Designing a minibinder for a DUF3347 domain-containing protein from Weeksellaceae

Target sequence: MKAKFLFLAVAFGSSMVFAQSKKNVQVSKLYQNYIVLKNALASDSSAKAAVSASEFLKTASGLDSKTVNSASLKQIKDNAQFISASKDIKVQRAKFQNISDQMLSLSKTYKLADKTIYLQYCPMADAAWLSNEAKIINPYYGSSMLNCGKVQQEIK

Starting binder, 68 residues: EKLLEKILKYIKNKGFPEEYEEQFEKSVIEAYKESKNDEEFFEKFLKLEKLFIETYKKQKLKKELLKQ

This is the structural model for those sequences.
């Protein structure tokens, strides 16, 4: 008569892994689309920004509420829709600020890229954005003040 | 060169917050580097000054109204 001593002690160490950012292919693609949109605005091109926002919106529309909560996803999609439908770069840049705030929020749950991401801020715009580069290439001012800003934080 | 120095001193006396002043100076230095001569530089500075002053006034007004 021997009781089987069960292997019940093994599962709990894994829980601590959820304190770190997760990888998700669709969220990483959304971030790649975000960078193309950022660069379009930095180049003063409302036409390229509209096209880039349309691609961003396609990727966002493939996300579900289990990946990104419904309220956040709605804001992301609504702002991207506004950018894609606008010819006014001022409107596009205003909506892009909201998208940048949402992408920053996602970076706290998901690892958006394998490389370091730079949180950047321009005091003239009173607005932030994410970049793959430490070099300041401002999407809110474009050529009129391309170097406005500094790195506030590195996101690894 | 001498015009740049006078303009940078002018900016320091405007009473902008430190980060805002630093960005204004940075933008002016870049305009100087991009300019062929003092006349072209000064025209770029006038556009920058208008932008920085108007933007600061809007930011201050918005903050003041939101306190009410």
């Amino acid at each position: 008569m021997k009781a089987k001593f069960l292997f019940l002690a093994v599962a709990f160490g894994s829980s601590m892994v959820f304190a770190q950012s997760k990888k998700n292919v669709q969220v990483s693609k959304l971030y790649q689309n975000y960078i193309v949109l950022k660069n379009a605005l930095a180049s003063d091109s409302s036409a390229k920004a509209a096209v880039s926002a349309s691609e961003f919106l396609k990727t966002a529309s493939g996300l579900d509420s289990k990946t990104v909560n419904s309220a956040s996803l709605k804001q992301i999609k609504d702002n991207a829709q506004f950018i894609s439908a606008s010819k006014d770069i001022k409107v596009q840049r205003a909506k892009f600020q909201n998208i940048s705030d949402q992408m920053l929020s996602l970076s706290k749950t998901y690892k958006l890229a394998d490389k370091t991401i730079y949180l950047q801020y321009c005091p003239m715009a009173d607005a932030a954005w994410l970049s793959n580069e430490a070099k300041i290439i401002n999407p809110y001012y474009g050529s009129s003040m391309l170097n406005c800003g500094k790195v506030q934080q590195e996101i690894k | 060169e001498k015009l740049l120095e006078k303009i940078l001193k002018y900016i320091k006396n405007k009473g902008f917050p430190e980060e805002y002043e630093e960005q204004f100076e940075k933008s002016v230095i870049e305009a100087y580097k991009e300019s062929k001569n003092d006349e072209e530089f000064f025209e770029k500075f006038l556009k920058l000054e208008k932008l920085f002053i108007e933007t600061y006034k809007k930011q201050k007004l918005k903050k003041e109204l939101l306190k009410q």

The site on the target comprises Tyr121, Asp126 and Lys150 in strands, and Pro123, Met124, Tyr141, Ser144, Met145, Asn147, Cys148 and Gly149 in loops. The binder meets it with helices 2 and 3. In the trials, residues numbered above 120 are the target's and the rest are the binder's.

All structures and outcomes here are computed predictions, untested by experiment. Each trial edits the baseline, meaning the best design so far, and is compared with it.

Trial 1. Problem: Which way does predicted binding move with arginine in place of Glu19 and alanine in place of Glu30? Solution: Sharply downward. In the baseline these helix 2 glutamates only graze the target, Glu19 at Tyr121 and Pro123 and Glu30 at Asn147. The variant has no reliable pose. Losing such light contacts hardly explains the fall, though the shift toward positive charge may matter.

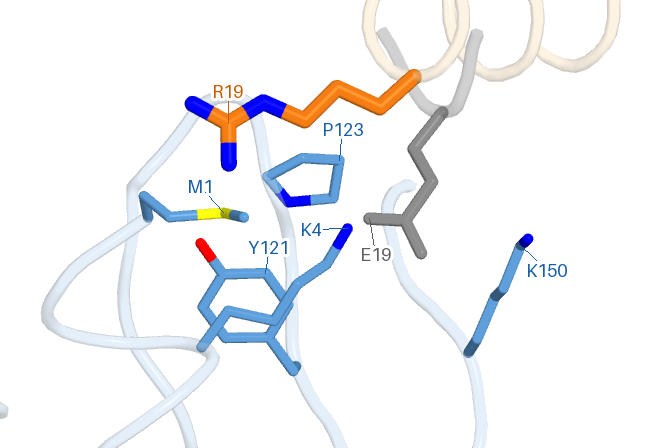
Arginine in place of Glu19 near the target's Tyr121, Pro123 and Lys150, with the old side chain gray, the new one orange and target residues blue. These views use one predicted model apiece and draw its polar contacts as dashes; the description keeps to bonds found in a majority of the models.

Trial 2. Problem: Would a variant with glutamine in place of Leu48 be preferred over the baseline? Solution: No, the baseline is predicted to bind better. Leu48, in helix 3, has no steady hold on the target, yet the glutamine variant cannot be placed with confidence. The contacts do not explain this; perhaps a polar side chain here unsettles the binder's own packing.

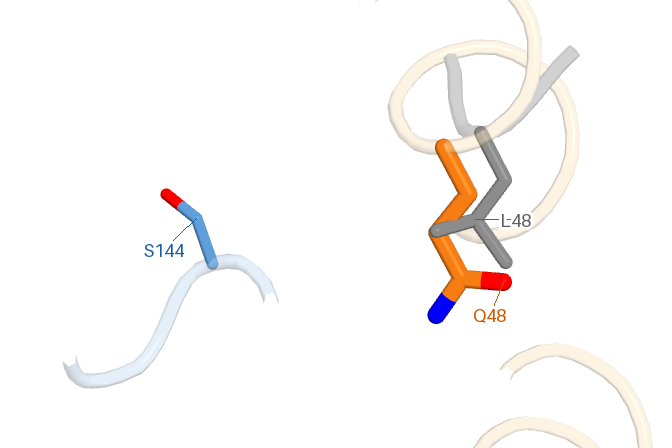
Glutamine in place of Leu48, beside the target's Ser144.

Trial 3. Problem: A binder must be at least as good as the baseline. Does one with glutamate in place of Gln23 and valine in place of Phe52 clear that bar? Solution: Yes, it is predicted to surpass it. In helix 2, Gln23 hydrogen-bonds to Asn147 and the Gly149 backbone and rests on Cys148. Glu23 keeps the Gly149 and Cys148 contacts and adds packing against Pro123 and Met124, while Ser27 takes up bonding to Asn147. In helix 3, Val52 touches Met124 and Met145 as phenylalanine does. The smaller residue may allow a closer fit, but neither edit can be credited alone. Both enter the baseline.

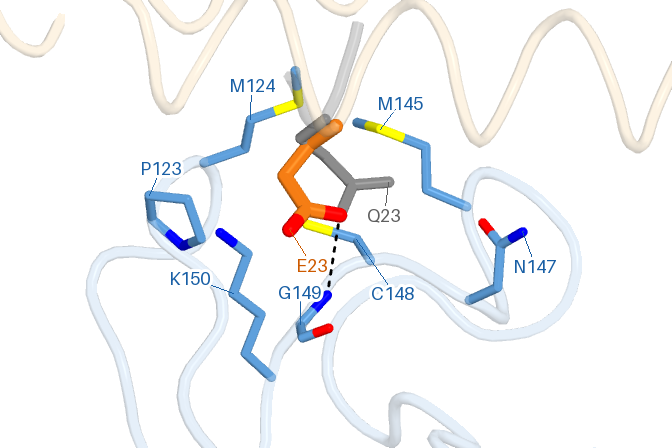
Glutamate in place of Gln23, among the target's Pro123, Met124, Asn147, Cys148 and Gly149.

Trial 4. Problem: In which direction does tyrosine in place of Leu51 move predicted binding? Solution: Far downward. Leu51, in helix 3, lies against Tyr141 and Met145, and with tyrosine no dependable pose emerges. A rigid ring tipped with a hydroxyl is probably a poor match for the nonpolar space that leucine fills.

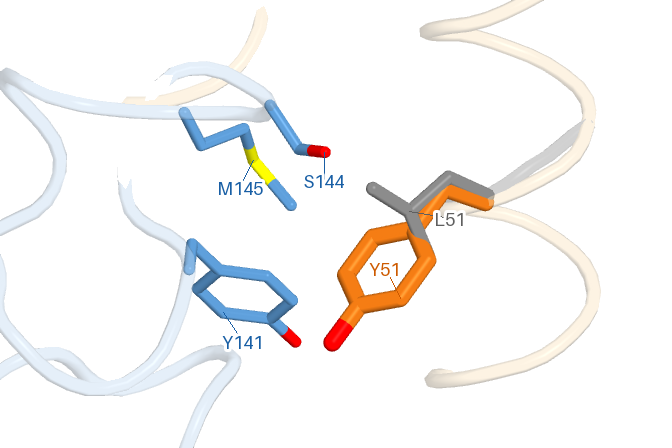
Tyrosine in place of Leu51, laid onto the earlier design's pose near the target's Tyr141, Ser144 and Met145.

Trial 5. Problem: Would isoleucine in place of Tyr20, with lysine in place of Leu51, be preferred over the baseline? Solution: No, the baseline is predicted to bind far better. Tyr20 covers Met124 from helix 2, and Leu51 covers Tyr141 and Met145. The variant's position on the target is uncertain. A charge on that nonpolar patch is a plausible cause, although isoleucine may contribute.

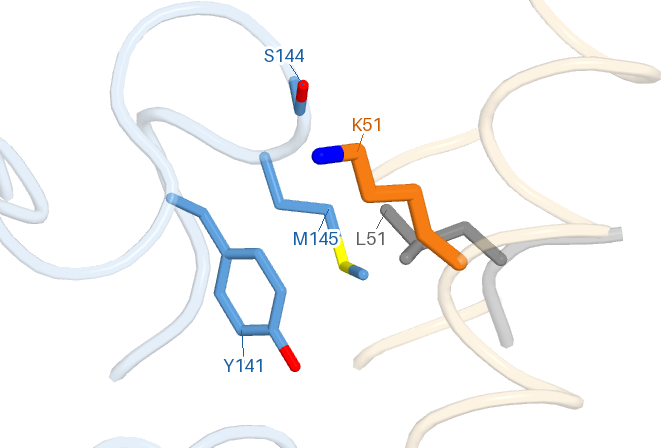
Lysine in place of Leu51, near the target's Tyr141, Ser144 and Met145.

Trial 6. Problem: Does a variant with proline in place of Glu22 and lysine in place of Glu23 at least match the baseline? Solution: No, it is predicted to fall far short. Glu22 forms a salt bridge with Lys150, and Glu23 nestles among Pro123, Met124 and Cys148 while bonding to the Gly149 backbone. The variant finds no convincing pose. Proline cannot form the bridge and may strain helix 2, while lysine brings positive charge near Lys150; either could be responsible.

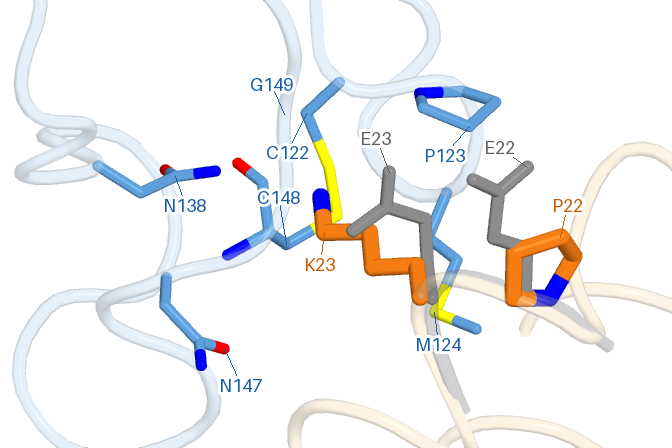
Lysine in place of Glu23 and proline in place of Glu22, laid onto the earlier design's pose near the target's Pro123, Met124, Cys148 and Gly149.

Trial 7. Problem: Where does predicted binding go with arginine in place of Glu22? Solution: Downward. The salt bridge from helix 2 to Lys150 disappears, and arginine finds no lasting partner. The likely reason is that an attraction between opposite charges gives way to repulsion between like ones.

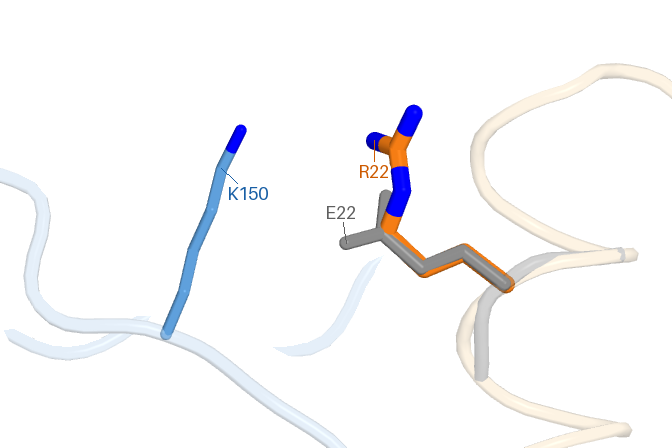
Arginine in place of Glu22, near the target's Lys150.

Trial 8. Problem: Would phenylalanine in place of Lys26 be preferred for engaging the target? Solution: No, the baseline is far ahead in predicted binding. From helix 2, Lys26 lies along Asn147 and hydrogen-bonds to the backbone of Asn147 and Gly149. The variant has no trustworthy pose. Exposed backbone carbonyls suit lysine's amino group, and a phenyl ring presumably leaves them without a donor.

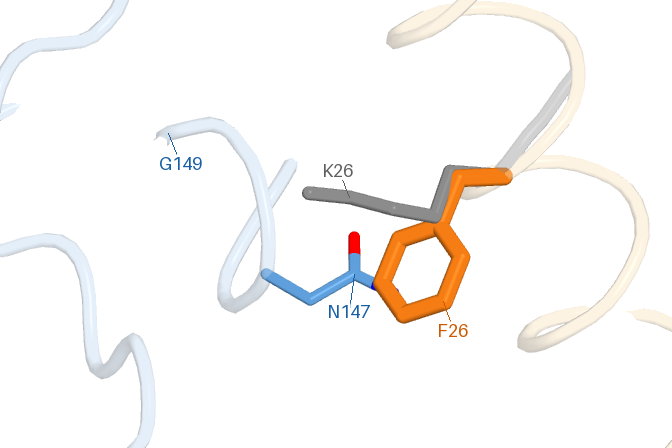
Phenylalanine in place of Lys26, laid onto the earlier design's pose beside the target's Asn147 and Gly149.

Trial 9. Problem: With methionine in place of Glu23 and phenylalanine in place of Val52, is the binder at least as good as the baseline? Solution: No, it is predicted to fall short. Met23 touches Pro123, Cys148 and Gly149 but loses Met124 and the hydrogen bond to Gly149. Phe52 keeps Met124 but not Met145, and Glu30 now leans on Asn147. Nonpolar contact may be a poor substitute for the lost bond, though the restored ring could also be costly.

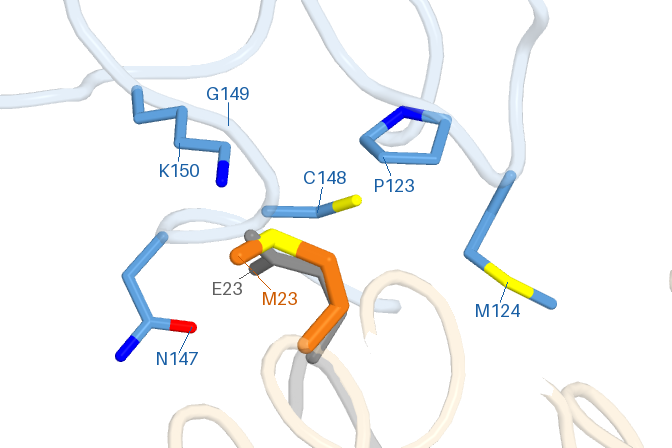
Methionine in place of Glu23, among the target's Pro123, Met124, Cys148 and Gly149.

Trial 10. Problem: Which way does predicted binding move with alanine in place of Glu23 and leucine in place of Lys26? Solution: Steeply downward. Ala23 retains only Cys148, Leu26 makes no stable contact, and Ser27 loses its bond to Asn147. Neither new side chain can hydrogen-bond, so helix 2 appears to lose its polar grip on the loop from Asn147 to Gly149.

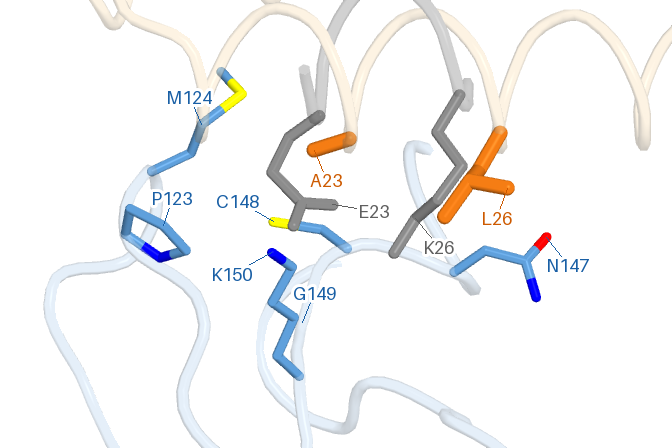
Alanine in place of Glu23 and leucine in place of Lys26, facing the target's Asn147, Cys148 and Gly149.

Trial 11. Problem: Would proline in place of Glu19, with aspartate in place of Leu48, be preferred over the baseline? Solution: No, the baseline is expected to bind better. Pro19 meets Pro123 as glutamate does. Leu48 packs against Met145 in this baseline, whereas Asp48 only brushes it and Ser144. Leu51 gains Met124, but Glu23 loses it, and the bond from Ser27 to Asn147 goes. Together with trial 2, this suggests that position 48 favors a nonpolar residue.

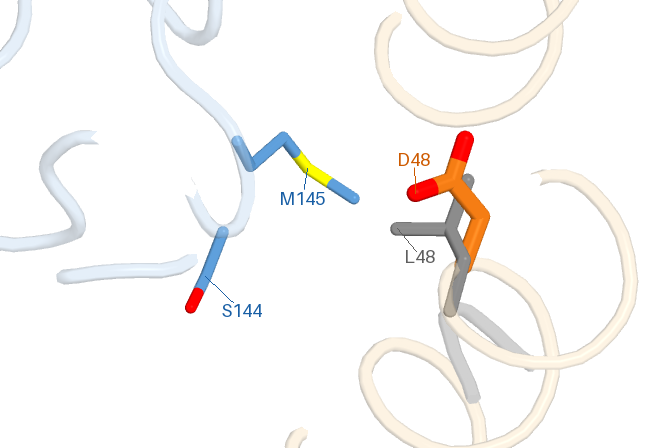
Aspartate in place of Leu48, near the target's Ser144 and Met145.

Trial 12. Problem: The bar is a binder no worse than the baseline. Does isoleucine in place of Thr55 clear it? Solution: Yes, and it is predicted to bind better. Thr55, in helix 3, touches Met124; isoleucine keeps that contact and reaches Tyr141, which Leu51 gives up. Both residues branch at the beta carbon, but isoleucine offers more hydrocarbon and no hydroxyl, which probably suits these nonpolar neighbors. Ile55 is carried forward.

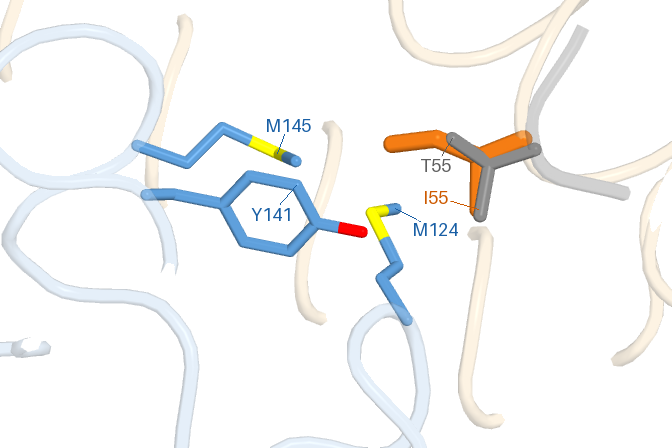
Isoleucine in place of Thr55, near the target's Met124, Tyr141 and Met145.

Trial 13. Problem: In which direction does predicted binding move with valine in place of Leu51 and tyrosine in place of Gln59? Solution: Downward, by a large margin. Leu51 rests on Met145, but the shorter valine only skims it and Ser144. Further along helix 3, Gln59 hydrogen-bonds to the backbone of Pro123 and Met124, while Tyr59 holds nothing steadily. Glu23 also loses Met124. Both weaker packing and lost bonds could contribute.

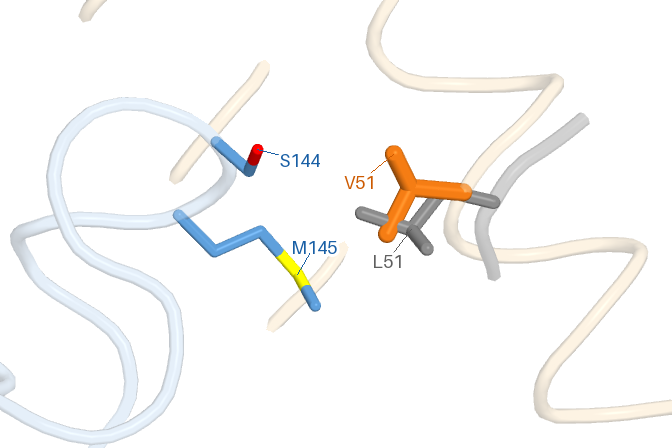
Valine in place of Leu51, near the target's Ser144 and Met145.

Trial 14. Problem: Would serine in place of Lys2 be preferred over the baseline? Solution: No; predicted binding is about the same. Position 2 lies in helix 1, away from the site, and neither side chain keeps contact with the target. Lys2 stays.

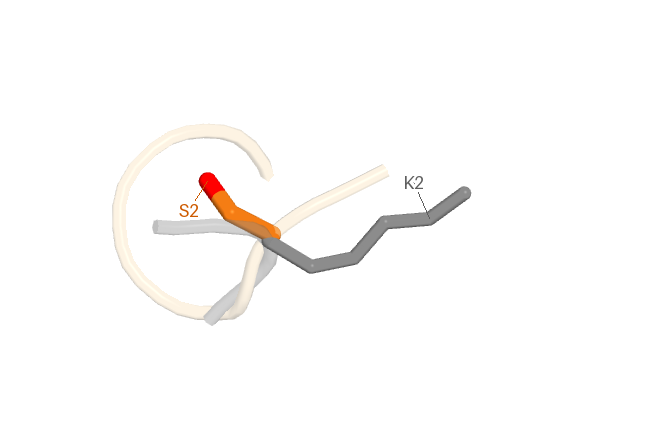
Serine in place of Lys2, with no target residue close enough to be drawn.

Trial 15. Problem: Is a variant with methionine in place of Tyr20 and glutamine in place of Ser27 at least as good as the baseline? Solution: Yes, it is predicted to roughly match it. In helix 2, Met20 covers Met124 as tyrosine does, and Gln27 keeps serine's bond to Asn147 while reaching Met145. The Lys150 salt bridge passes from Glu22 to Glu19, and Lys26 loses a backbone hydrogen bond to Asn147. Gains and losses seem to cancel, and neither edit is kept.

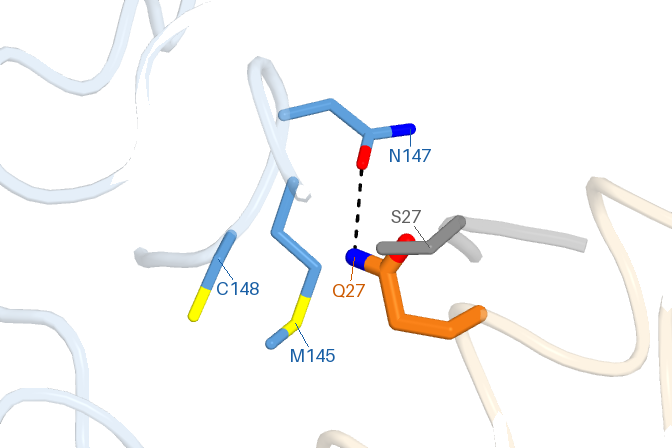
Glutamine in place of Ser27, near the target's Met145, Asn147 and Cys148.

Trial 16. Problem: Where does predicted binding go with proline in place of Glu22 and aspartate in place of Glu30? Solution: Nowhere much; it stays about flat. Pro22 gives up the Lys150 salt bridge, while Asp30 hydrogen-bonds to Asn147, which Glu30 only grazes. One may offset the other. Proline's acceptability here hints that Lys23 is the greater liability in trial 6. The baseline stands.

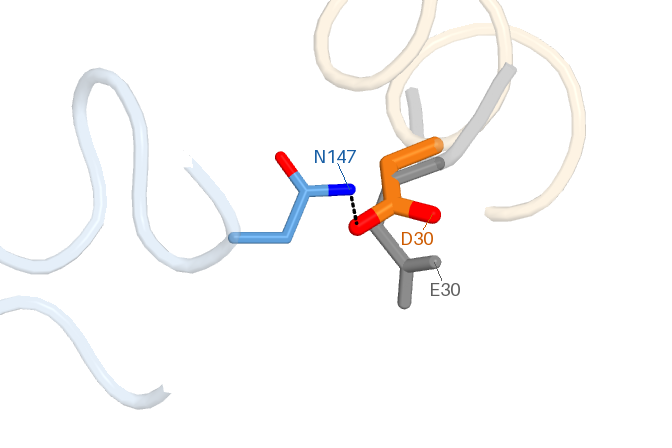
Aspartate in place of Glu30, beside the target's Asn147.

Trial 17. Problem: Would aspartate in place of Glu19, with alanine in place of Leu51, be preferred for engaging the target? Solution: No, the baseline is predicted to bind much better. Asp19 preserves the Pro123 contact, but Ala51 leaves Met145 and scarcely reaches Ser144. Val52 now meets Met145, yet Leu48 loses it, and Lys26 and Ser27 lose hydrogen bonds to Asn147. A gap left by alanine may be loosening both helices.

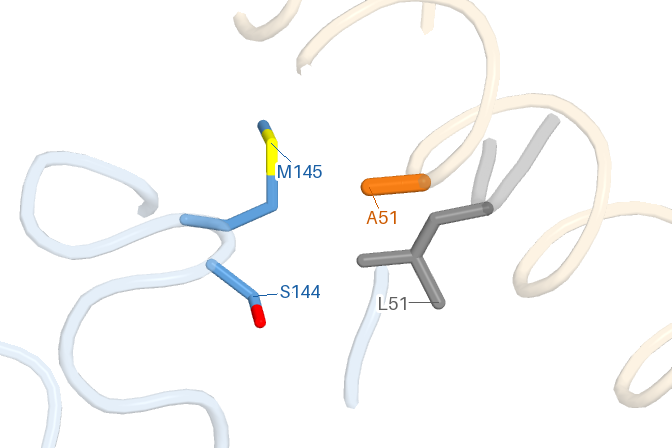
Alanine in place of Leu51, near the target's Ser144 and Met145.

Trial 18. Problem: Does a variant with arginine in place of Glu19 and valine in place of Leu51 reach the baseline's standard? Solution: No, predicted binding falls far short. Arg19 still lies against Pro123, while Val51 keeps only a glancing contact with Met145. Valine again seems too short, but arginine also features in the large drop of trial 1, so the cause cannot be assigned to either alone.

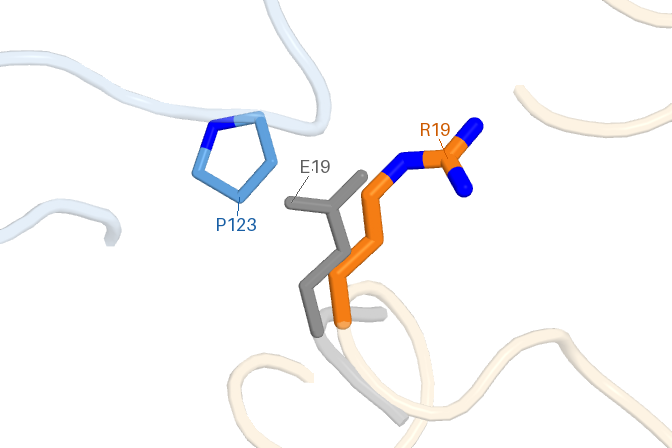
Arginine in place of Glu19, beside the target's Pro123.

Trial 19. Problem: Which way does predicted binding move with methionine in place of Tyr20 and alanine in place of Ser27? Solution: Upward. Met20 maintains the packing against Met124. Ala27 gives up serine's bond to Asn147 and only lightly touches that residue and Met145, while Leu51 regains Tyr141. Trial 15 differs only in having glutamine at position 27, so alanine is the better partner for Met20. Its small size and preference for helices may let the surfaces settle together. Both edits are kept.

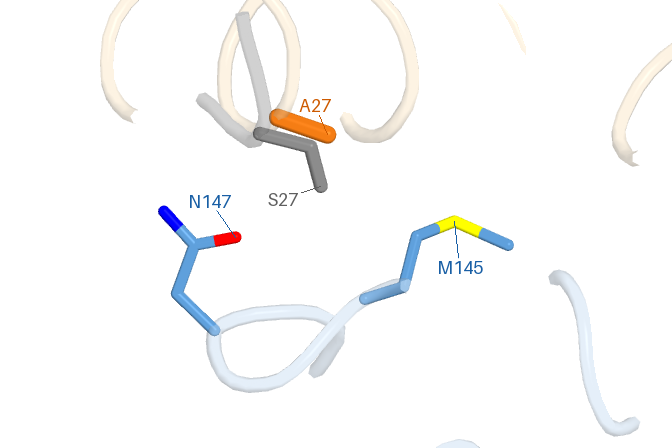
Alanine in place of Ser27, near the target's Met145 and Asn147.

The design from trial 19 is the best overall, carrying Met20, Glu23, Ala27, Val52 and Ile55. It is predicted to bind far better than the starting binder, with a confidently modelled interface.

Final sequence: EKLLEKILKYIKNKGFPEEMEEEFEKAVIEAYKESKNDEEFFEKFLKLEKLVIEIYKKQKLKKELLKQ

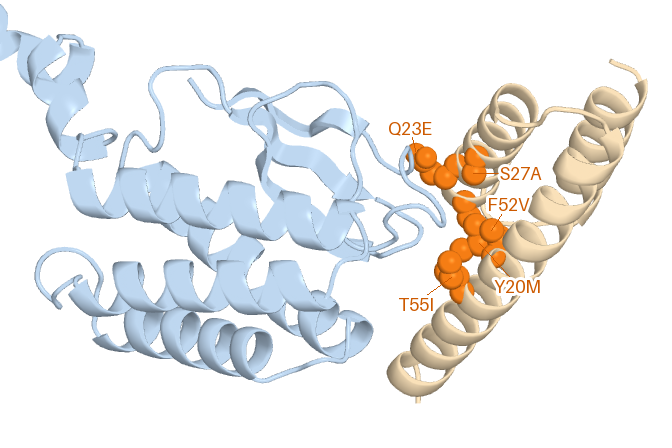
The whole final complex, with the target pale blue, the binder pale orange and side chains that differ from the start as orange spheres.

The predictions favor a nonpolar surface over the target's Met124, Tyr141 and Met145, supplied by the binder's Met20, Leu48, Leu51, Val52 and Ile55. Leucine looks especially important at position 51: every variant replacing it fares far worse, although only tyrosine is tried alone. Isoleucine at 55 is the one gain traceable to a single edit.

Around that patch, the predictions favor side chains that hydrogen-bond to the target's backbone: Glu23 to Gly149, Lys26 to Asn147 and Gly149, and Gln59 to Pro123 and Met124. Glu19 rests on Pro123, and Glu22 pairs with Lys150, though that salt bridge can be traded for other contacts. Position 27 does well with a small alanine alongside Met20.

They argue against positive charge at positions 19, 22 and 23, polar residues at 48, smaller, aromatic or charged residues at 51, and nonpolar replacements for the hydrogen-bonding side chains at 23 and 26.